Student: The site features a phenylalanine on a helix, its greasy ring available to a binder. The target is mammalian AFG2 interacting ribosome maturation factor: RRRLRWPGTRLLRGRVRKPFPRWEIRTLSPRAPLEVRQGRAPVGRDGQTASPAKEALRQCFPVVEEQQGLWQSTLRDCQPLLASLGNLAEQLQAAQSLRFEDVPALRAFPDLKERLRRKQLAAGDTVLDKLGERLAALLKVRDTVSSHVERVLQIYEQHADTISIDAVLQASAVSPSVADMLEWLQDIERHYRNSYLKRKYLLSSIQWEDLVNIQALPKAWDQISEEEHQDLVQNVLLNVSFFLEE

The starting binder is a nanobody, with both chains numbered sequentially: QVQLQESGGGLVQAGESLRLSCAASGGISSIKVMGWFRQAPGKEREFVASILWSNGASYAMDFVKGRFTISRDNSKNTLYLQMNSLKPEDTAVYYCAAGEGILGARRESGYDYWGQGTQVTVSS

This is the structural model for those sequences.
Amino acid sequence: RRRLRWPGTRLLRGRVRKPFPRWEIRTLSPRAPLEVRQGRAPVGRDGQTASPAKEALRQCFPVVEEQQGLWQSTLRDCQPLLASLGNLAEQLQAAQSLRFEDVPALRAFPDLKERLRRKQLAAGDTVLDKLGERLAALLKVRDTVSSHVERVLQIYEQHADTISIDAVLQASAVSPSVADMLEWLQDIERHYRNSYLKRKYLLSSIQWEDLVNIQALPKAWDQISEEEHQDLVQNVLLNVSFFLEE
Amino acid sequence: QVQLQESGGGLVQAGESLRLSCAASGGISSIKVMGWFRQAPGKEREFVASILWSNGASYAMDFVKGRFTISRDNSKNTLYLQMNSLKPEDTAVYYCAAGEGILGARRESGYDYWGQGTQVTVSS
Repeated sequence: RRRLRWPGTRLLRGRVRKPFPRWEIRTLSPRAPLEVRQGRAPVGRDGQTASPAKEALRQCFPVVEEQQGLWQSTLRDCQPLLASLGNLAEQLQAAQSLRFEDVPALRAFPDLKERLRRKQLAAGDTVLDKLGERLAALLKVRDTVSSHVERVLQIYEQHADTISIDAVLQASAVSPSVADMLEWLQDIERHYRNSYLKRKYLLSSIQWEDLVNIQALPKAWDQISEEEHQDLVQNVLLNVSFFLEE
Repeated sequence: QVQLQESGGGLVQAGESLRLSCAASGGISSIKVMGWFRQAPGKEREFVASILWSNGASYAMDFVKGRFTISRDNSKNTLYLQMNSLKPEDTAVYYCAAGEGILGARRESGYDYWGQGTQVTVSS
């Protein structure tokens, strides 16, 4: 359910995220020891082998860790590019304020101001191309994470009839529940989706006619990072490390 | 490349406290997690506690929870383990470890760099 009112913005491939019908939790504060499967008849499924959902989770989190590294390095690469745009916008603004007609040596060259402007804009377009490459790299991280999270959820849904609700909610002092890990993967997917959209929107607002906006880009970019949950992915990776060891 | 140097081990009486330090040097910018392991005589090395280097989020095993506290000082690139209410079963060589990935933070194979270890002996 969304308020995505951004011009030209598409929802992720037109798909609406499905809710989690089989593991909607009504405040799971106390966790009683689950005596699920006491009869032993289906024991060969959970008692001796990792469930398909747990195996999918074990395969997904290493991808998330790798993609987080790519995400962070790509964001670092953007910073000097944004600073360069800000500097160019500052130069363009200063050149606009300069009255070439008030400098006698410059009056002999009536098109110099426009030639300077064209060179500065060409330099800016080069930086914008590099930013476009970085934005495409961020999109690839978002799409990779979304694809793997969707696959985990698909595998969980395919095997939901063989997994009791109590087993899904089971946690220990050293391992989060399957429900926790699925929820955290959704949080991570939402994090990348929202962060990418905000950054795409910010960059798509660039117009050379609005130099003040371009000069404000580095601060606006940093504010996106400051306002989002920067520790989310790392904290989840630490919390699931015990699960991956089991 | 990354080098880890433990210090602070020694002989103490049961119930006393001890603080271990681990100084990290070299190419530490790649380190995402640091941790403590211990190895008692005749036993396998076991995980004690770990900490995310960037934000200080940490985890410790139940057998030391409430007694041991892991912390770090980013300005000194130093990891700490404060060990309170020590018991004879805490006697072990304690190792500092550093890893470039987070997912293996609770097992030996998840750590890329190791210190030489410092002996802690708790007498009754």

How do they meet?

Tutor: Every structure and outcome here is computed, and none comes from a binding measurement. That ring is the target's Phe242, covered by binder framework residues Phe47 and Met61 and by Arg106 of CDR3. Binder Leu52 and Ile102 lie against target Leu238, while Ser54 and Asn55 hydrogen-bond to polar residues on the same helix. Each trial edits the binder and is compared with the incumbent, the best design so far.

Student: What happens with Ser50→Asn and Leu52→Val in CDR2, plus Leu103→Arg in CDR3?

Tutor: Predicted binding is sharply reduced, and no reliable pose emerges. Ser50 only grazes the target, but Leu52 rests on its Gln234 and Leu238, and Leu103 nestles among its Phe61, Pro62, Glu65, Leu237 and Leu244. A charge probably suits that largely oily pocket poorly, though the edits cannot be separated.

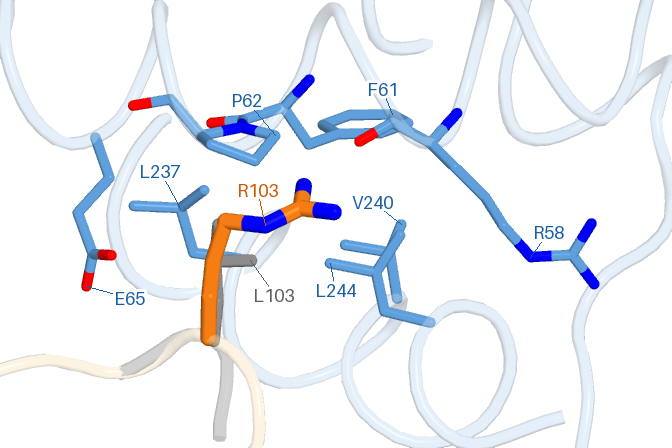
Leu103→Arg near target Phe61, Leu237 and Leu244, with the old side chain gray, the new one orange and target residues blue. Each close-up shows one of several predicted models, with close polar atoms joined by dashes; the text goes by what most predictions agree on, which may be fewer bonds.

Student: And Ala57→Val with Ser58→Asp, both in CDR2?

Tutor: The pair is expected to enhance affinity and becomes the incumbent. Before and after, both positions only brush target Leu238, with position 57 also near Asn235, so the contacts leave the gain unexplained.

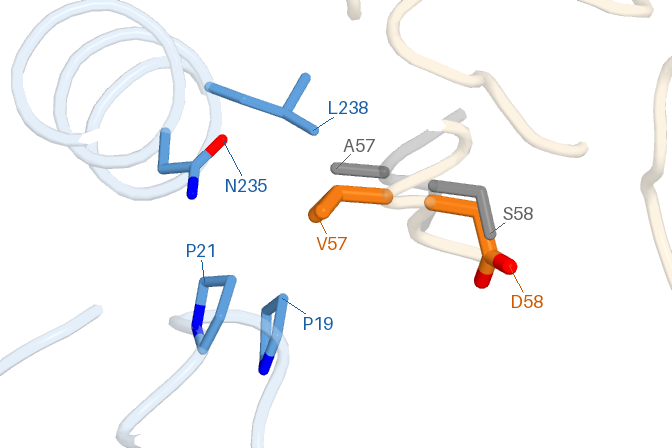
Ala57→Val and Ser58→Asp beside target Asn235 and Leu238.

Student: What about Tyr59→Arg in CDR2, with Ile102→Tyr and Arg106→Tyr in CDR3?

Tutor: That is predicted to be strongly deleterious, leaving no trustworthy pose. Tyr59 hydrogen-bonds to the target's Ala173 backbone and leans on Val174 and Phe242. Ile102 fits against target Gln234, Leu237 and Leu238, and Arg106 against Phe242 and Glu245. The new rings may crowd the helix, but any of these edits could be responsible.

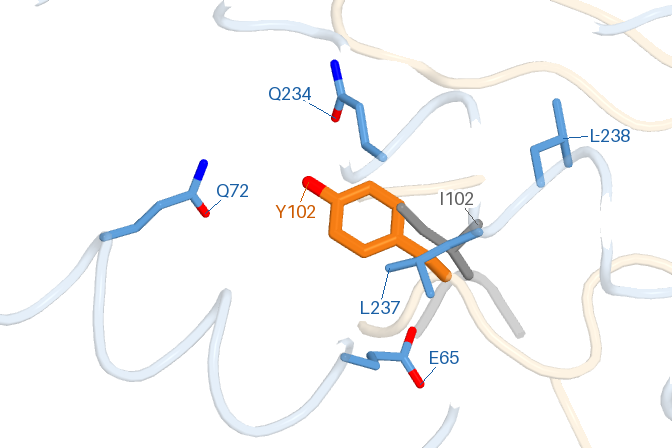
Ile102→Tyr near target Gln234, Leu237 and Leu238.

Student: How does Tyr59→Ile fare alone?

Tutor: Predicted affinity increases greatly, and the incumbent now includes Ile59. The pose shifts, and the tyrosine's contacts with target Ala173 and Val174 give way to isoleucine packing against Leu238 and Phe242. I infer that a compact hydrophobic group fits this patch well enough to outweigh the lost hydrogen bond.

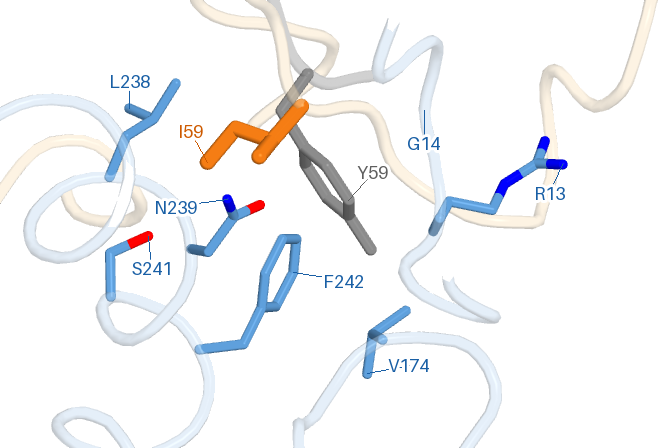
Tyr59→Ile beside target Val174, Leu238 and Phe242.

Student: And Ser50→Asp by itself?

Tutor: It is computed to be highly unfavorable. The serine makes no lasting target contact, while aspartate just reaches Leu238. The binder moves, and its Ile59 loses target Phe242. A charge beside this nonpolar patch may be costly to strip of water.

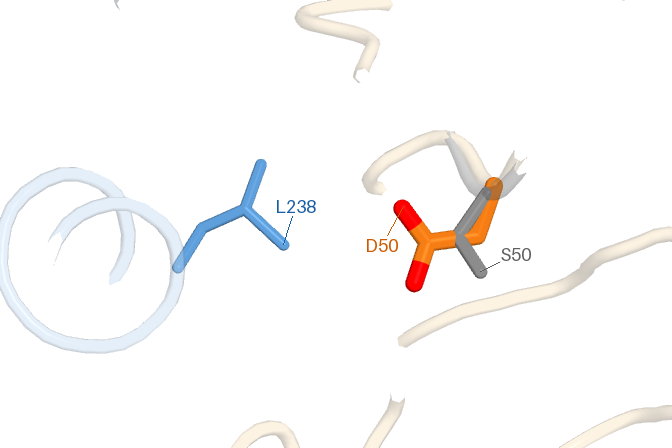
Ser50→Asp near target Leu238.

Student: Suppose we combine Leu52→Val, Ile59→Leu and Arg106→Leu.

Tutor: Predicted affinity decreases steeply, and the pose becomes uncertain. In the incumbent, Leu52 covers target Gln234, Asn235 and Leu238, Ile59 meets Leu238 and Phe242, and Arg106 spans Ser241, Phe242 and Glu245. All the replacements are hydrophobic, so reach or shape may matter, though I cannot say where.

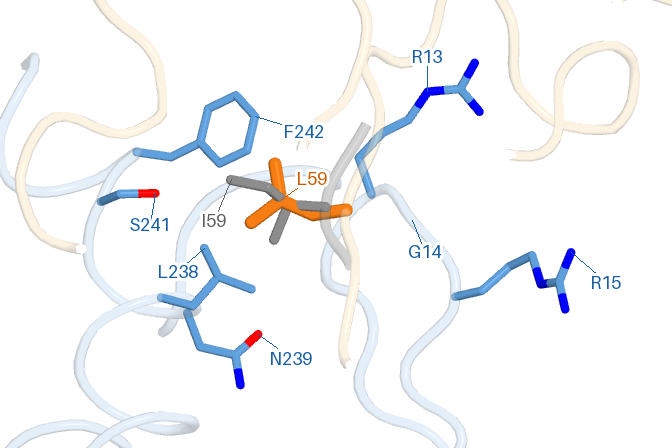
Ile59→Leu beside target Leu238 and Phe242.

Student: What if Ser50→Asp comes with Ala105→Val in CDR3?

Tutor: This is expected to reduce affinity greatly. Asp50 again grazes target Leu238. Valine keeps alanine's faint contacts with Leu238 and Ser241 and also brushes Glu245, but the pose shifts and binder Arg107 loses its salt bridge to Glu245. Asp50 is unfavorable alone, so valine need not be at fault.

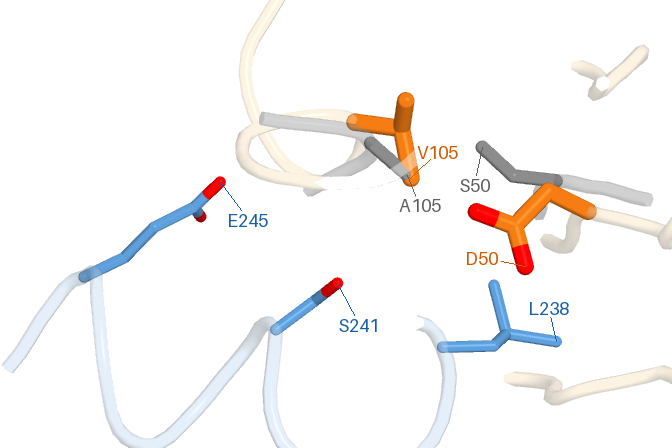
Ala105→Val and Ser50→Asp near target Leu238, Ser241 and Glu245.

Student: And Asp58→Ser with Gly101→Arg in CDR3?

Tutor: Predicted binding is essentially unchanged, so the incumbent stays. Position 58 still skims target Leu238, and position 101 still skims Glu65, forming no salt bridge despite its new charge. Binder Arg106 slips off target Ser241. Both edited positions seem peripheral, although opposing effects could cancel.

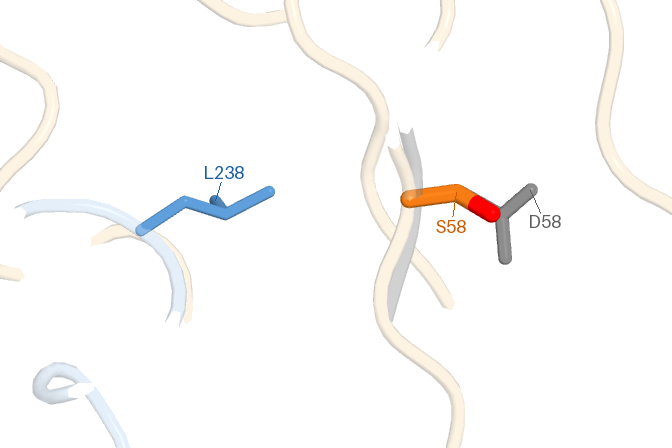
Asp58→Ser near target Leu238.

Student: What comes of Ile102→Tyr, Ala105→Phe and Arg106→Val, all in CDR3?

Tutor: The set is predicted to be severely deleterious, with no dependable pose. Ile102 already sits against target Gln234, Leu237 and Leu238, and little Ala105 is close to Leu238 and Ser241, so rings may not fit. Valine may also fall short of Arg106's reach from target Ser241 to Glu245.

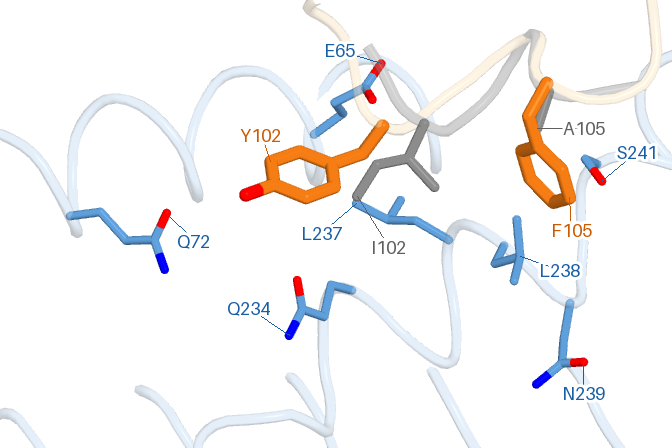
Ile102→Tyr and Ala105→Phe near target Leu237, Leu238 and Ser241.

Student: How about Leu52→Asn, Ile59→Gly and Leu103→Ile?

Tutor: Predicted binding is greatly reduced, and the binder cannot be placed with confidence. Asparagine puts a polar group where Leu52 covers target Leu238, glycine removes the side chain resting on Phe242, and isoleucine moves the branch point in the pocket by Phe61. Each plausibly loosens the packing.

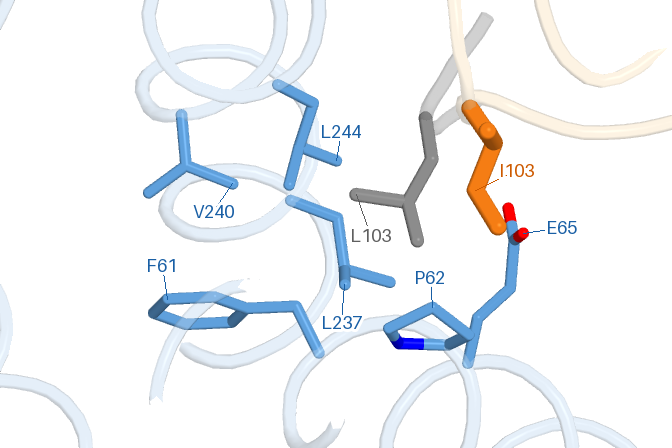
Leu103→Ile among target Phe61, Leu237 and Leu244.

Student: And Leu52→Gln and Asn55→Arg in CDR2, with Arg106→Tyr?

Tutor: These are computed to be very unfavorable, again without a credible pose. Asn55 hydrogen-bonds to target Asp231 and Asn235, and arginine may be too long to do likewise, despite complementing the aspartate's charge. Leu52's packing on target Leu238 and Arg106's on Phe242 are also at stake.

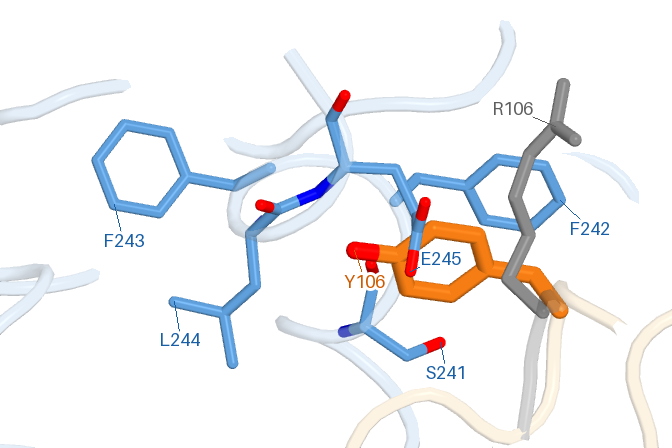
Arg106→Tyr beside target Ser241, Phe242 and Glu245.

Student: What do Val57→Ile and Leu103→Asn do?

Tutor: Predicted affinity decreases markedly, with no convincing pose. Val57 is only at the fringe of target Asn235 and Leu238, whereas Leu103 fills the pocket, so I suspect the asparagine.

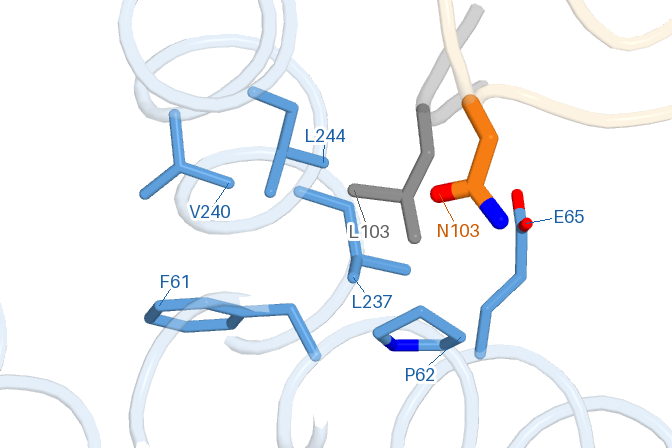
Leu103→Asn among target Phe61, Pro62 and Leu237.

Student: Then what about Leu103→Asn alone?

Tutor: It too is predicted to be strongly deleterious, so this edit suffices to lose a reliable pose. Asparagine resembles leucine in shape, but its amide needs hydrogen-bond partners that target Phe61, Leu237 and Leu244 are unlikely to supply. Leu103's backbone hydrogen bond to target Glu65 may also depend on a well-seated side chain.

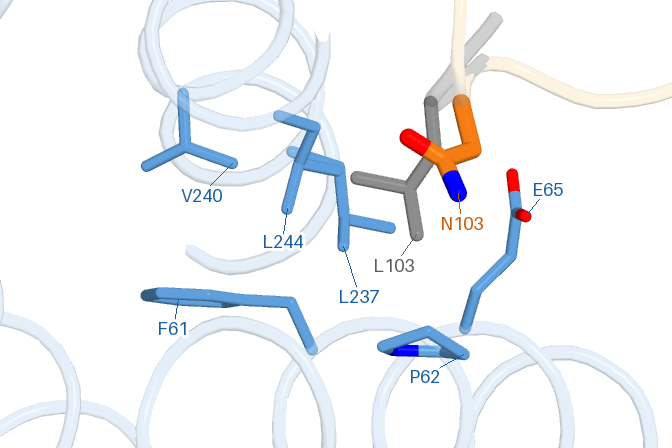
Leu103→Asn near target Phe61, Glu65 and Leu244.

Student: And Asn55→Met with Arg106→Tyr?

Tutor: The pair is expected to reduce affinity substantially, and the pose is unresolved. Methionine cannot reproduce Asn55's hydrogen bonds to target Asp231 and Asn235, and a rigid ring may not follow Arg106's path over Phe242. Neither edit is tested alone.

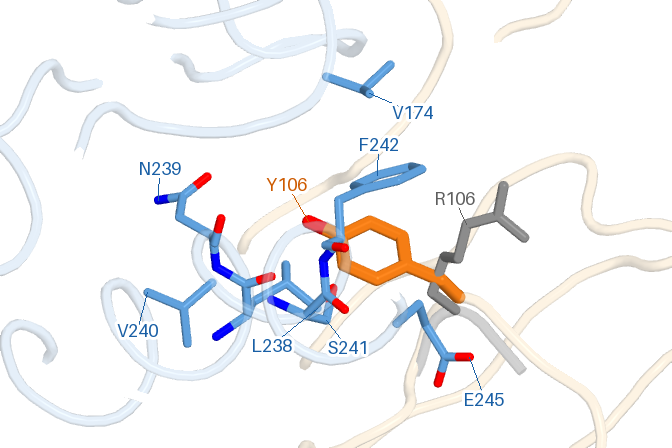
Arg106→Tyr near target Ser241, Phe242 and Glu245.

Student: What about Ser54→Thr and Val57→Ile in CDR2, with Arg107→Gly in CDR3?

Tutor: Predicted binding is reduced, though less drastically. The pose shifts, yet threonine keeps the hydrogen bond to target Gln234, and position 57 still brushes Asn235 and Leu238. Glycine gives up Arg107's packing and salt bridge with target Glu245, the likeliest cause.

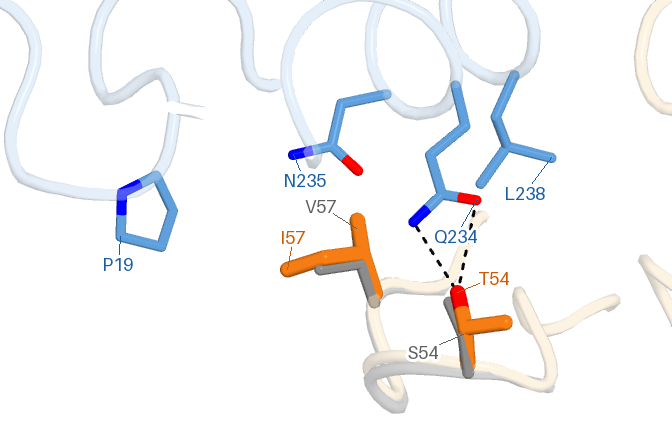
Val57→Ile and Ser54→Thr beside target Gln234, Asn235 and Leu238.

Student: And Glu100→Leu, Ala105→Val and Arg106→Leu, all in CDR3?

Tutor: Together they are predicted to be beneficial, giving a new incumbent. Position 100 has no lasting target contact either way. Val105 now packs against target Leu238, which alanine only grazed, and Leu106 keeps arginine's contacts with Ser241, Phe242 and Glu245. The pose shifts, and binder Phe47 leaves Phe242. Better hydrophobic coverage may explain the gain, and the earlier losses involving Val105 or Leu106 may stem from their companion edits.

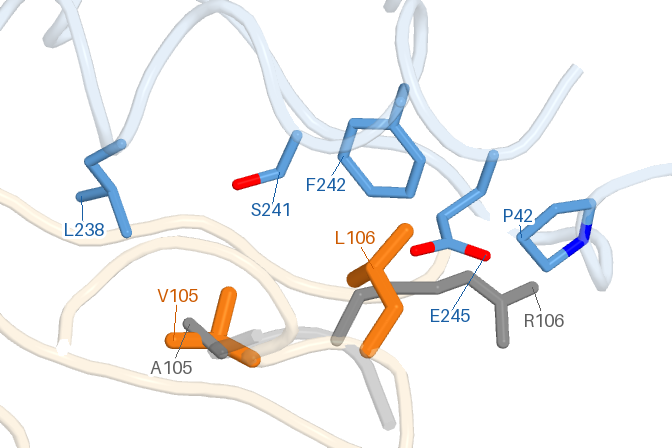
Arg106→Leu and Ala105→Val beside target Leu238, Phe242 and Glu245.

Student: Which design is best overall?

Tutor: This last one, carrying Ala57→Val, Ser58→Asp, Tyr59→Ile, Glu100→Leu, Ala105→Val and Arg106→Leu. Its predicted binding is greatly improved over the start, and its confidently modelled interface includes a salt bridge from binder Asp58 to target Arg37. Its sequence is: QVQLQESGGGLVQAGESLRLSCAASGGISSIKVMGWFRQAPGKEREFVASILWSNGVDIAMDFVKGRFTISRDNSKNTLYLQMNSLKPEDTAVYYCAAGLGILGVLRESGYDYWGQGTQVTVSS

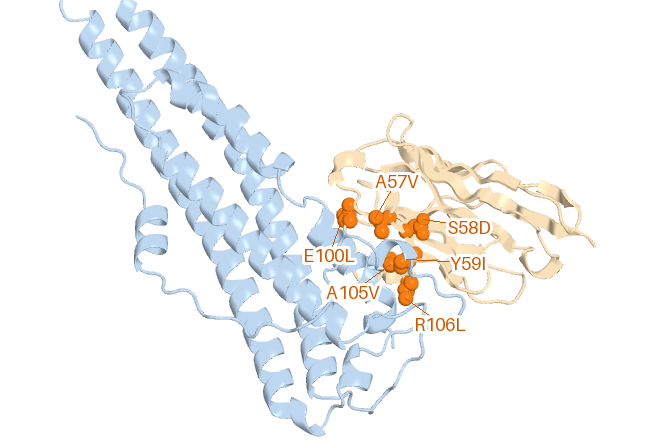
The final complex, with the target pale blue, the binder pale orange and side chains that differ from the start as orange spheres.

Student: So what does this target want?

Tutor: The predictions favor aliphatic side chains over its Leu238 and Phe242, supplied by binder Leu52, Ile59, Ile102, Val105 and Leu106, with Leu103 in the pocket by target Phe61. Around that core they favor polar partners: binder Ser54 for target Gln234, Asn55 for Asp231 and Asn235, Arg107 for Glu245, and the backbone of positions 102 and 103 for Glu65.

Single edits make the clearest case for choosing isoleucine over tyrosine at binder position 59, and for avoiding aspartate at 50 and asparagine at 103. Combined edits argue more tentatively against aromatic rings at 102, 105 and 106, shorter or polar side chains at 52, and giving up Asn55 or Arg107.